# Substitutions in a minibinder against a GatB/YqeY domain-containing protein

The target is a GatB/YqeY domain-containing protein from Cytophagales.

Target sequence: MTTLKEKIESEMKVAMRAKETVKLTALRAIKSAILLAQTEKGSTSETLSEQQELDILLKQAKQRRESLALYEQEGRTELAQTEKTELEVIEKFLPQMLSEDEVKVRVAAILAGMGEVTPQQMGRVMGAAIKELGTEAEKQTIAKVVKELINKD

Starting binder sequence: MSEEIREAIRERIIEILEEEGEEDYLSEEGRKILSKLIKELMEIIRDFIEEGGEDPDDIMEFIARNIRRAVAKLRARRRR

Predicted complex (target, then binder):
């Protein structure tokens, strides 16, 4: 299976040859975040999990979405366009994510398989949901749904 | 690592901060956030230099974008 780092490095070579400077900047930001996460694990050669790779991409995308909105508010259209271009590059690496309604269906099935659960068992339910859905849905969406379903009882 | 490169990077960061507005740097909270970001950027730039072959203009553009993002966020916080 090809890692995110390998995909990023391949895309960087293409972007360098095509002289796509804004694309390169986005790819470098992702690579830097990967290297930092690997250093926290004790070695840059250590493989990141799919969840860790997804978290990196989501964080990078979120940063660009926030900056894009701020630059638009400030009327800084050139900076906003640059952020939009970087965001598009990052989004190409993201999988298609489940909607909140789809996550509700999946979490409900997980809860049914766990028997009787209480709100005090939130951590157990959250861990199971992230293990099953963590590469298909954002953690914030999973957490929202788990809290809603566990507390309705 | 070359001290000349570190000084060139610092000078670029100062230019960007001045372009974005001097009043923003007076906030104690804002100065701490920017100082932390600059330290993180210097580590990332060290990695770029160790890989070799990086165009200095690309490194400076990477710096500029990160500093501008941070300043925009700080500006938005203060104008709430």
């Amino acid at each position: 299976m090809t890692t995110l780092k390998e995909k990023i490095e391949s895309e960087m070579k293409v972007a360098m040859r095509a002289k796509e400077t804004v694309k390169l900047t986005a790819l470098r930001a992702i690579k830097s975040a990967i290297l930092l996460a690997q250093t926290e694990k004790g070695s840059t050669s250590e493989t990141l999990s799919e969840q860790q790779e997804l978290d990196i991409l989501l964080k990078q995308a979120k940063q660009r979405r926030e900056s894009l909105a701020l630059y638009e508010q400030e009327g800084r259209t050139e900076l906003a366009q640059t952020e939009k271009t970087e965001l598009e590059v990052i989004e190409k690496f993201l999988p298609q994510m489940l909607s909140e309604d789809e996550v509700k269906v999946r979490v409900a099935a997980i809860l049914a398989g766990m028997g009787e659960v209480t709100p005090q068992q939130m951590g157990r339910v959250m861990g199971a949901a992230i293990k099953e859905l963590g590469t298909e849905a954002e953690k914030q969406t999973i957490a929202k749904v788990v809290k809603e379903l566990i507390n309705k009882d | 690592m070359s001290e000349e490169i570190r000084e060139a990077i610092r000078e670029r960061i100062i230019e960007i901060l001045e372009e974005e507005g001097e009043e923003d740097y007076l906030s104690e909270e804002g100065r701490k956030i920017l100082s932390k970001l600059i330290k993180e950027l210097m580590e990332i730039i060290r990695d770029f230099i160790e890989e070799g072959g990086e165009d200095p203009d690309d490194i400076m553009e990477f710096i500029a974008r990160n500093i501008r993002r941070a300043v925009a966020k700080l500006r938005a916080r203060r104008r709430r």

All structures and changes in binding described here are computed predictions, not measurements.

## E22D, D47V, G52D and K73R

This candidate ranks better than the starting design and becomes the reference, the design on which further substitutions are made and judged. In binder helix 2, Asp52 forms a salt bridge with target Lys31 as binder Glu51 loses its own. Arg73 in helix 3 gives up the lysine's bridge to target Glu66. Position 47 still only grazes target Leu35, and loop position 22 has no steady contact. The new bridge may contribute, but no substitution is isolated.

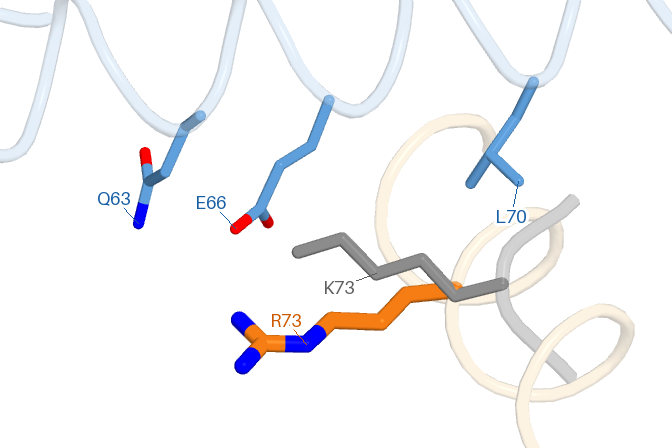
K73R, with the old side chain in gray, the new one in orange, and target Gln63, Glu66 and Leu70 in blue. Dashes in these pictures mark polar contacts in a single prediction; the text goes by what most predictions agree on, which may be fewer bonds.

## E20A, F48H and A76V

These substitutions rank far worse, and the binder can no longer be placed confidently. In the reference, Glu20 in helix 1 pairs with target Arg76, Ala76 in helix 3 rests on target Leu70, and Phe48 in helix 2 covers target Arg28, Lys31, Ser32 and Leu35. A smaller, more polar histidine plausibly fills that last site poorly.

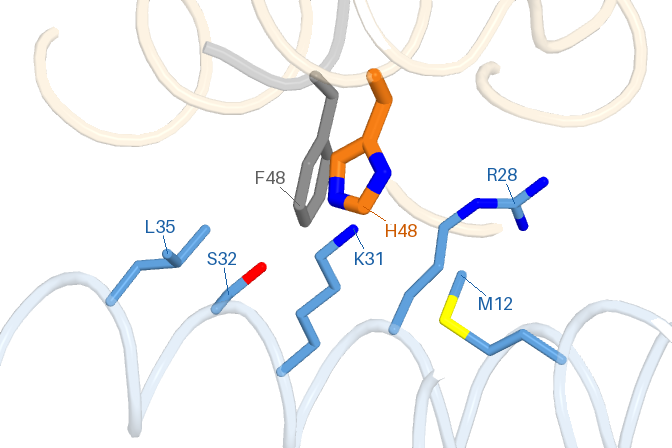
F48H beside target Met12, Arg28, Lys31, Ser32 and Leu35.

## I44V, R68E, R69Q and R75M

By the model, this candidate is far less likely to bind. Three helix 3 arginines are removed: Arg68 lies against target Leu79, Arg69 bridges to target Glu83 and Glu86, and Arg75 to target Glu74. None of their replacements holds a steady contact, and the binder shifts, although Val44 stays packed. Losing positive charge opposite an acidic surface is a likely cause.

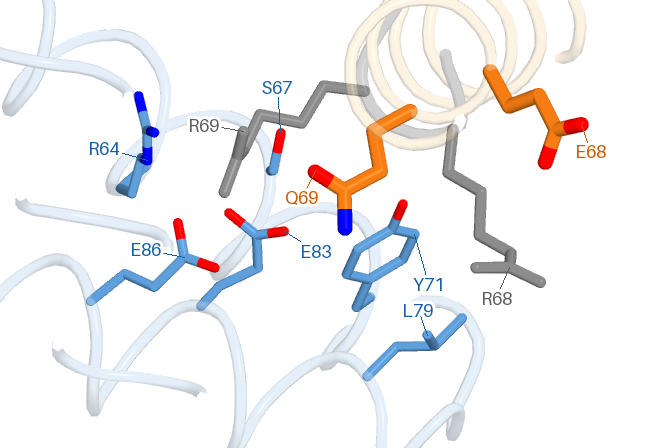
R69Q and R68E near target Tyr71, Leu79, Glu83 and Glu86.

## I44T, F62M, R65Q and R69Q

The combination ranks far lower and yields no reliable binding pose. It removes the salt bridges of binder Arg65 and Arg69, takes the Phe62 ring off target Thr25, Arg28 and Ala29, and puts a polar threonine where Ile44 meets target Ser32 and Leu36. The damage cannot be assigned to any one change.

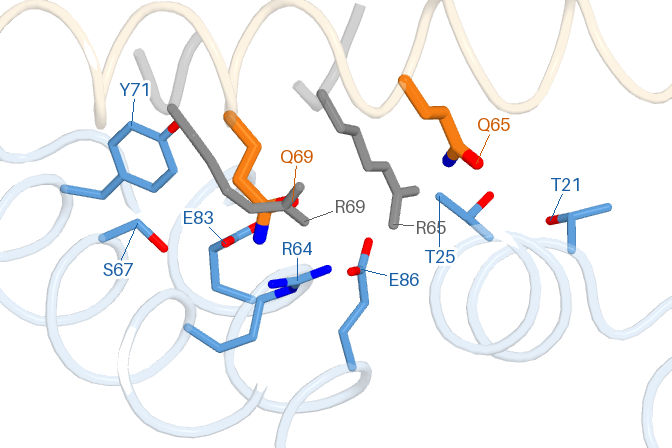
R69Q and R65Q, with the candidate laid onto the reference pose, near target Thr25, Arg64, Glu83 and Glu86.

## R69D, R75D, A76Y and R79N

These changes are expected to hurt greatly. Binder positions 69, 75 and 79 lose their salt bridges to target glutamates, Tyr76 loses the alanine's contact with target Leu70, and the pose moves. Aspartates facing target Glu74, Glu83 and Glu86 probably turn attraction into repulsion.

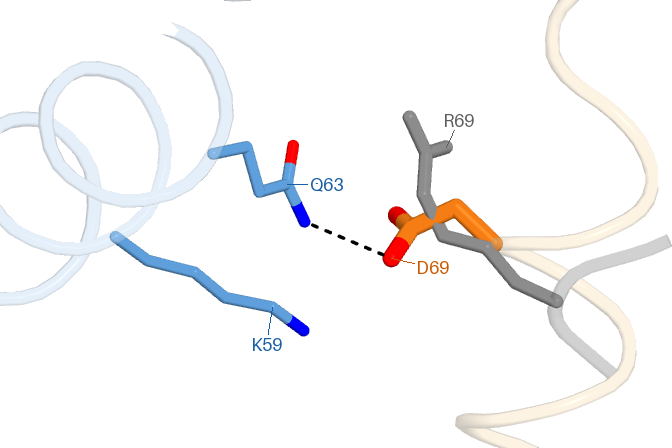
R69D, with the reference binder laid onto the new pose, near target Lys59 and Gln63.

## L34V and I44V

The pair ranks about the same as the reference and is not kept. Binder position 34 has no steady contact in either form. Val44 meets target Ser32 and Leu36 just as isoleucine does, suggesting that the extra carbon is dispensable.

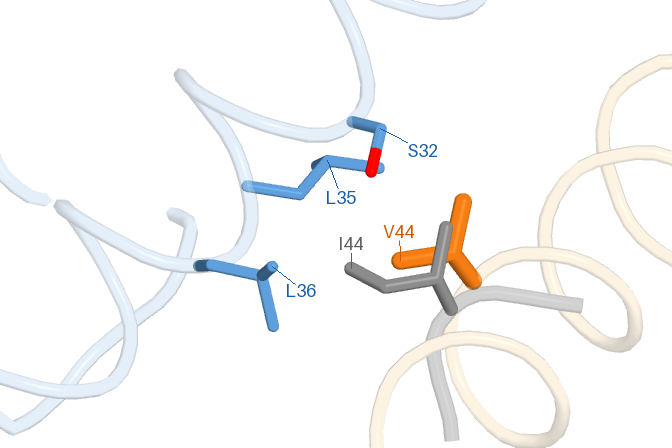
I44V beside target Ser32, Leu35 and Leu36.

## I44V, N66E and A72I

This candidate ranks higher, and all three substitutions are carried forward. In helix 3, binder Glu66 gains a salt bridge to target Arg64, where asparagine has no steady partner. Ala72 reaches only target Tyr71, whereas Ile72 also packs against Leu70 and Glu74. Since I44V appears neutral in the preceding candidate, the gain probably comes from the added charge pair, the wider packing, or both.

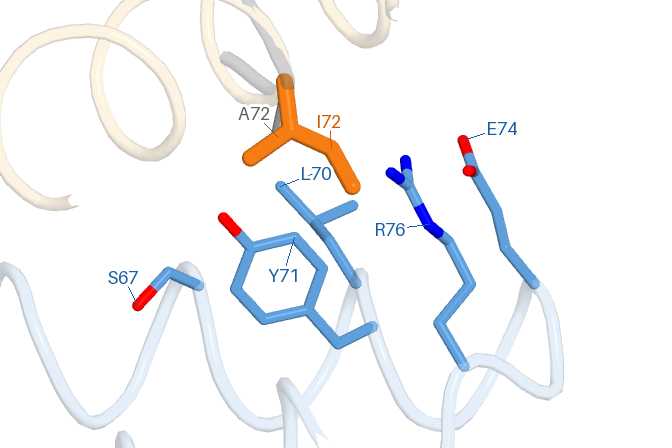
A72I among target Leu70, Tyr71 and Glu74.

## F48L, D58A and F62Y

The set ranks worse than the new reference. Leu48 only skims the four target residues that phenylalanine covers. Tyr62 gains a hydrogen bond to target Ser32 but stops packing against Arg28, which binder position 58 merely brushes before and after. The hydrogen bond may not repay the lost packing.

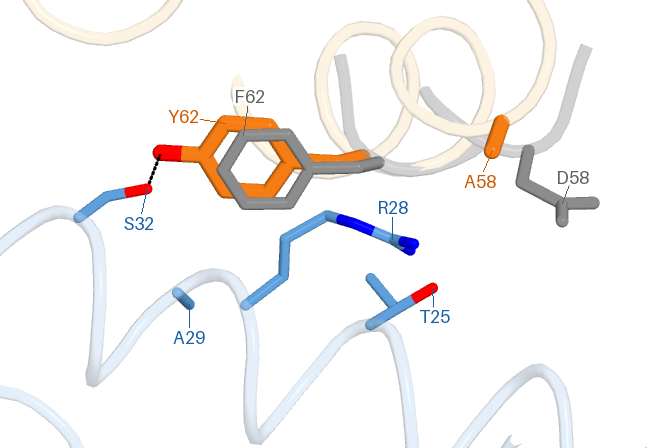
F62Y and D58A near target Thr25, Arg28, Ala29 and Ser32.

## F48Y, E54W and E61Y

With these three aromatics, binding is far less likely by the model. Tyr48 retains only a faint contact with target Arg28, and Trp54 loses the binder loop's salt bridge to that arginine. Tyr61 does gain packing against target Thr21 and Thr25. The added hydroxyl at position 48 may fit poorly, though the lost loop charge could matter as much.

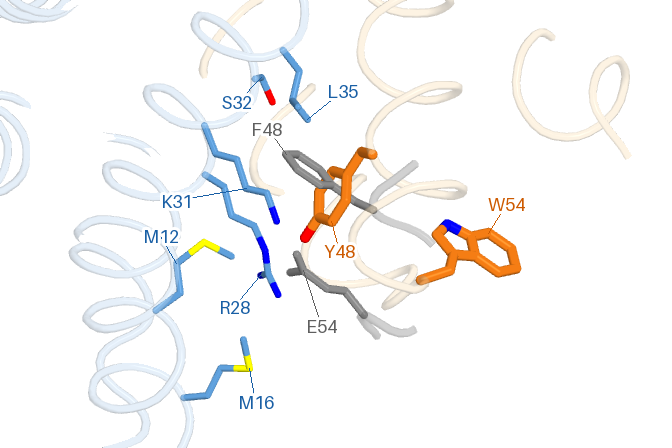
F48Y and E54W near target Arg28, Lys31, Ser32 and Leu35.

## V44F and R68H

This pair ranks far lower. Phe44 keeps its contact with target Ser32 but loses Leu36. His68 hydrogen-bonds to and packs against target Tyr71, but lacks the arginine's contact with Leu79. Excess bulk at binder position 44 and insufficient reach at 68 are both plausible explanations.

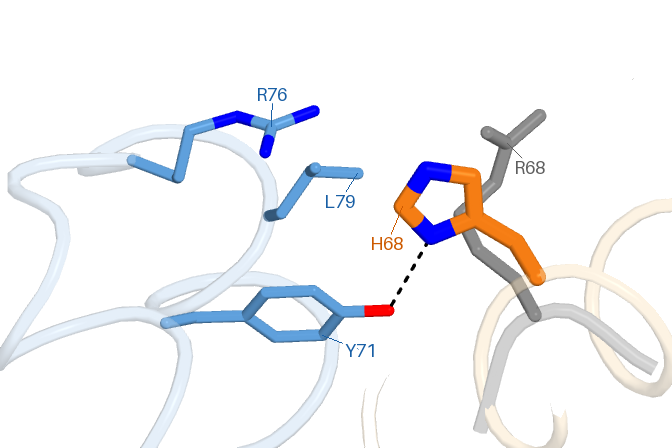
R68H beside target Tyr71, Arg76 and Leu79.

## E40K, V44L, R65K and R68F

Together these are expected to hurt considerably. Lys65, although still positive, loses the bridge to target Glu86 and the packing against Thr82. Phe68 leaves target Leu79 and scarcely reaches Tyr71. In helix 2, Lys40 loosens from target Leu36 while Leu44 keeps the valine's partners, so most of the lost contacts lie along binder helix 3.

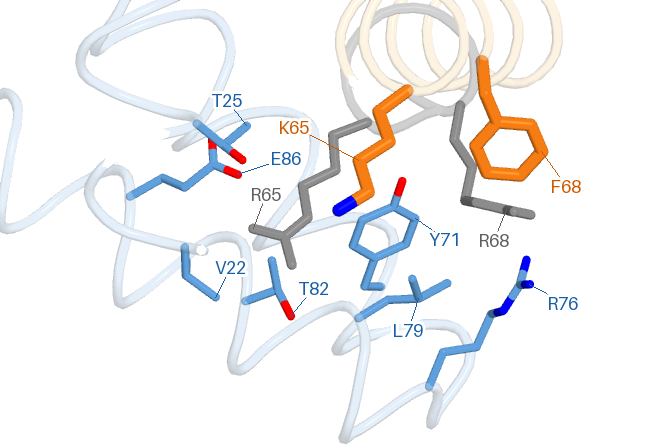
R65K and R68F near target Thr25, Tyr71, Leu79 and Glu86.

## E20R, R69K, I72T and R75Y

The candidate ranks lower. Lys69 preserves the bridges to target Glu83 and Glu86, but not the arginine's packing along Gln63, Arg64 and Ser67. Thr72 only grazes target Leu70 and Tyr71, while Arg20 and Tyr75 forfeit salt bridges to target Arg76 and Glu74, respectively. Both lost packing and lost charge pairs probably contribute.

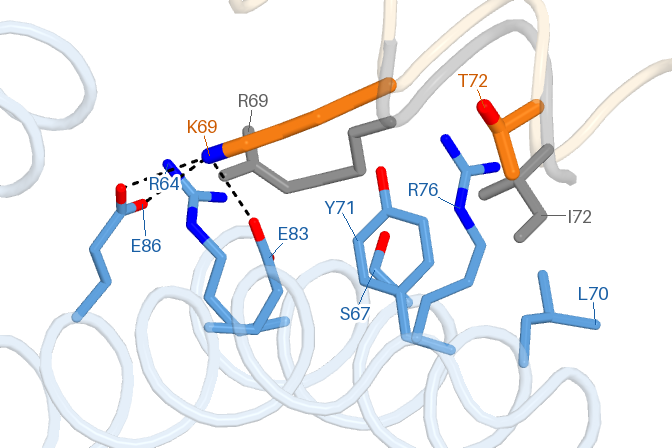
R69K and I72T near target Arg64, Leu70, Tyr71, Glu83 and Glu86.

## K32E and R65Q

By the model, this candidate is more likely to bind, and it becomes the reference. Binder position 32 has no steady contact before or after. Gln65 stays against target Thr25 but gives up Thr82 and the bridge to Glu86, so the local contacts do not explain the gain. Small rearrangements may help: binder Val44, Glu54 and Phe62 newly engage target Leu35, Lys31 and Ser32, respectively.

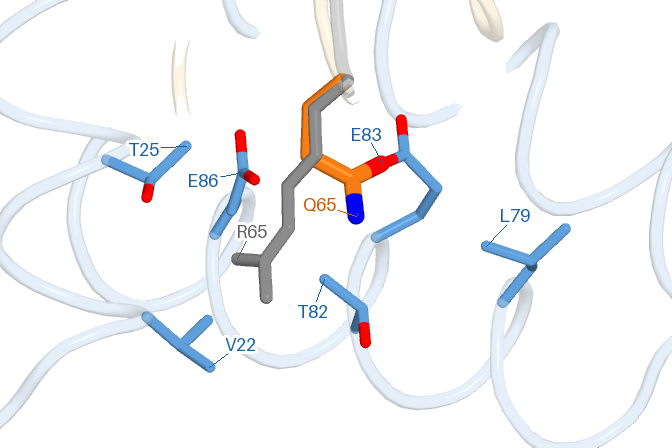
R65Q beside target Thr25, Thr82 and Glu86.

## E51D, E54Q and R68F

These substitutions rank far worse. Gln54 trades salt bridges with target Arg28 and Lys31 for a hydrogen bond to Arg28 and packing against Met16. Phe68 loses the arginine's backbone hydrogen bond with target Tyr71 and its contact with Leu79. Binder position 51 has no steady partner either way, making the other two changes the likelier causes.

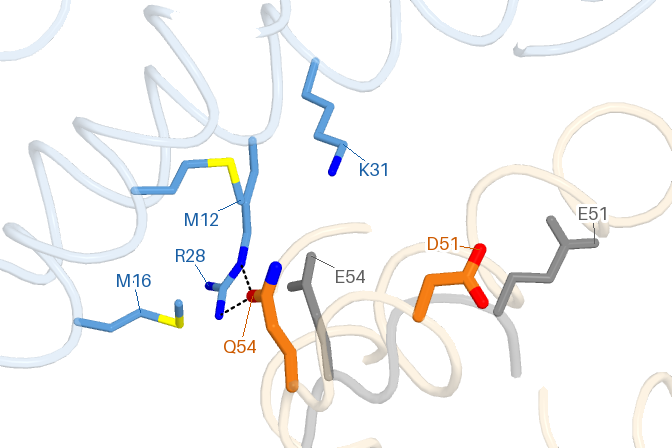
E54Q and E51D near target Met12, Met16, Arg28 and Lys31.

## R68F and I72L

The pair ranks far lower. Phe68 again makes only marginal contact with target Tyr71, and Leu72 keeps target Leu70 and Tyr71 but loses Glu74. Every candidate carrying R68F drops sharply, which implicates that substitution, although it is never tested alone.

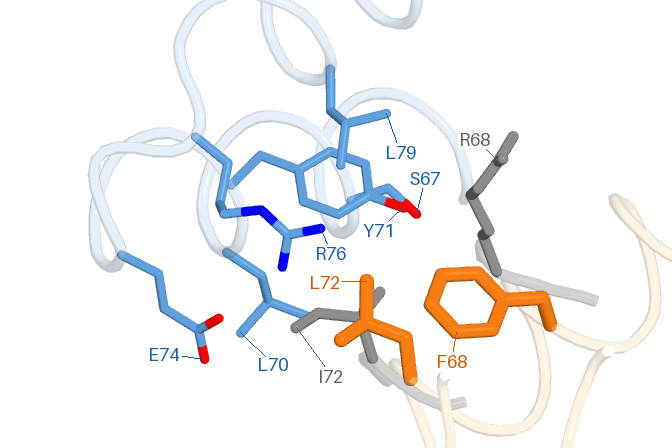
I72L and R68F near target Leu70, Tyr71, Glu74 and Leu79.

## E43V, E54Q and R69K

This combination is expected to hurt. Gln54 again loses the loop's salt bridges, and Lys69 keeps its acidic partners without packing along target Gln63, Arg64 and Ser67. Val43 adds only glancing contact with target Thr39 and Thr44. Charge alone may not replace arginine at binder position 69, though E54Q could also account for the decline.

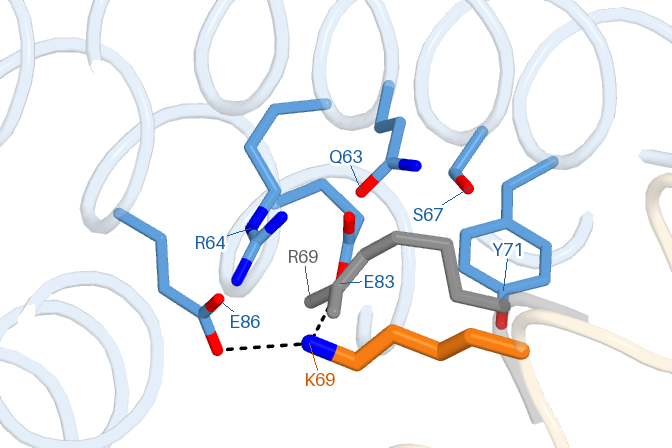
R69K among target Gln63, Arg64, Ser67, Glu83 and Glu86.

## V44L, V47F and Q65K

The model makes this candidate far less likely to bind, and the reference stands. Leu44 loses target Leu35, while Phe47 keeps it and reaches target Thr44. Lys65 loosens from target Thr25, and binder Glu54 loses its bridge to target Lys31. The larger helix 2 side chains may disturb the fit, but Lys65 cannot be excluded.

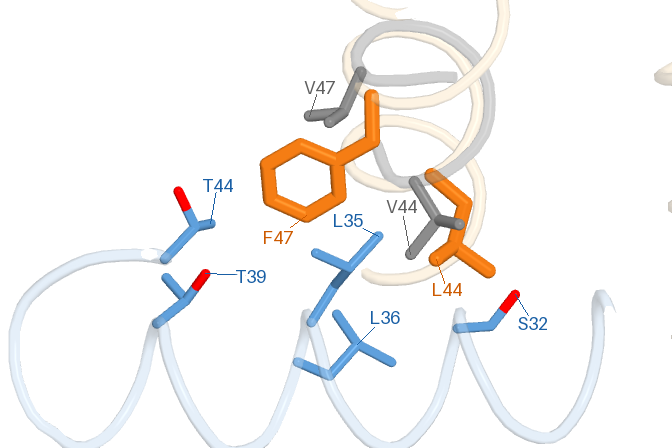
V44L and V47F near target Ser32, Leu35, Leu36 and Thr44.

## E22D, K32E, I44V, D47V, G52D, R65Q, N66E, A72I and K73R combined

The best design overall carries these nine substitutions. It ranks far better than the start, with a confidently predicted interface.

Final binder sequence: MSEEIREAIRERIIEILEEEGDEDYLSEEGREILSKLIKELMEVIRVFIEEDGEDPDDIMEFIAQEIRRAVIRLRARRRR

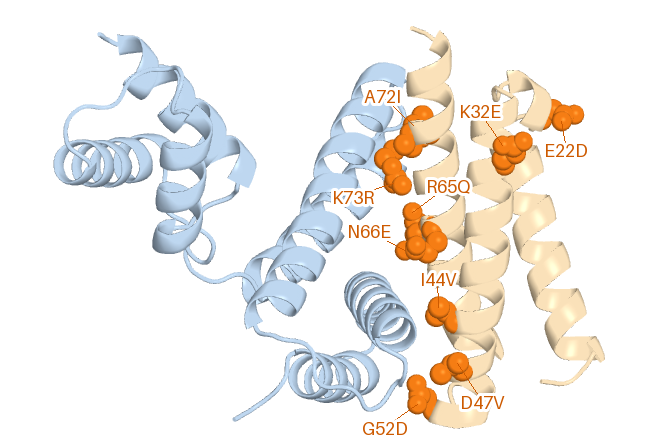
The final complex, with the target in pale blue, the binder in pale orange, and side chains that differ from the start as orange spheres.

The predictions favor a binder that combines close packing with complementary charge on two target patches, although each preference is inferred from grouped substitutions. Against target Arg28 to Leu36, they favor phenylalanine at binder positions 48 and 62, valine or isoleucine at 44, and valine at 47. Acidic residues at binder positions 52 and 54 pair with the basic target residues here, Lys31 and Arg28.

Against target Gln63 to Glu86, they most consistently favor arginine at binder positions 68 and 69. The first reaches target Tyr71 and Leu79, and the second combines packing with bridges to target Glu83 and Glu86. Binder Ile72 and Ala76 cover the surface around target Leu70, while Arg75 and Arg79 pair with target Glu74. Binder Glu20 and Glu66 meet target Arg76 and Arg64, respectively, and a neutral glutamine suffices at binder position 65.

The predictions disfavor designs that replace binder Phe48, Arg68 or Arg69, even conservatively, or remove the charge of Glu54. They also weigh against leucine, phenylalanine or threonine at binder position 44, lysine at 65, and acidic side chains facing the target's glutamates.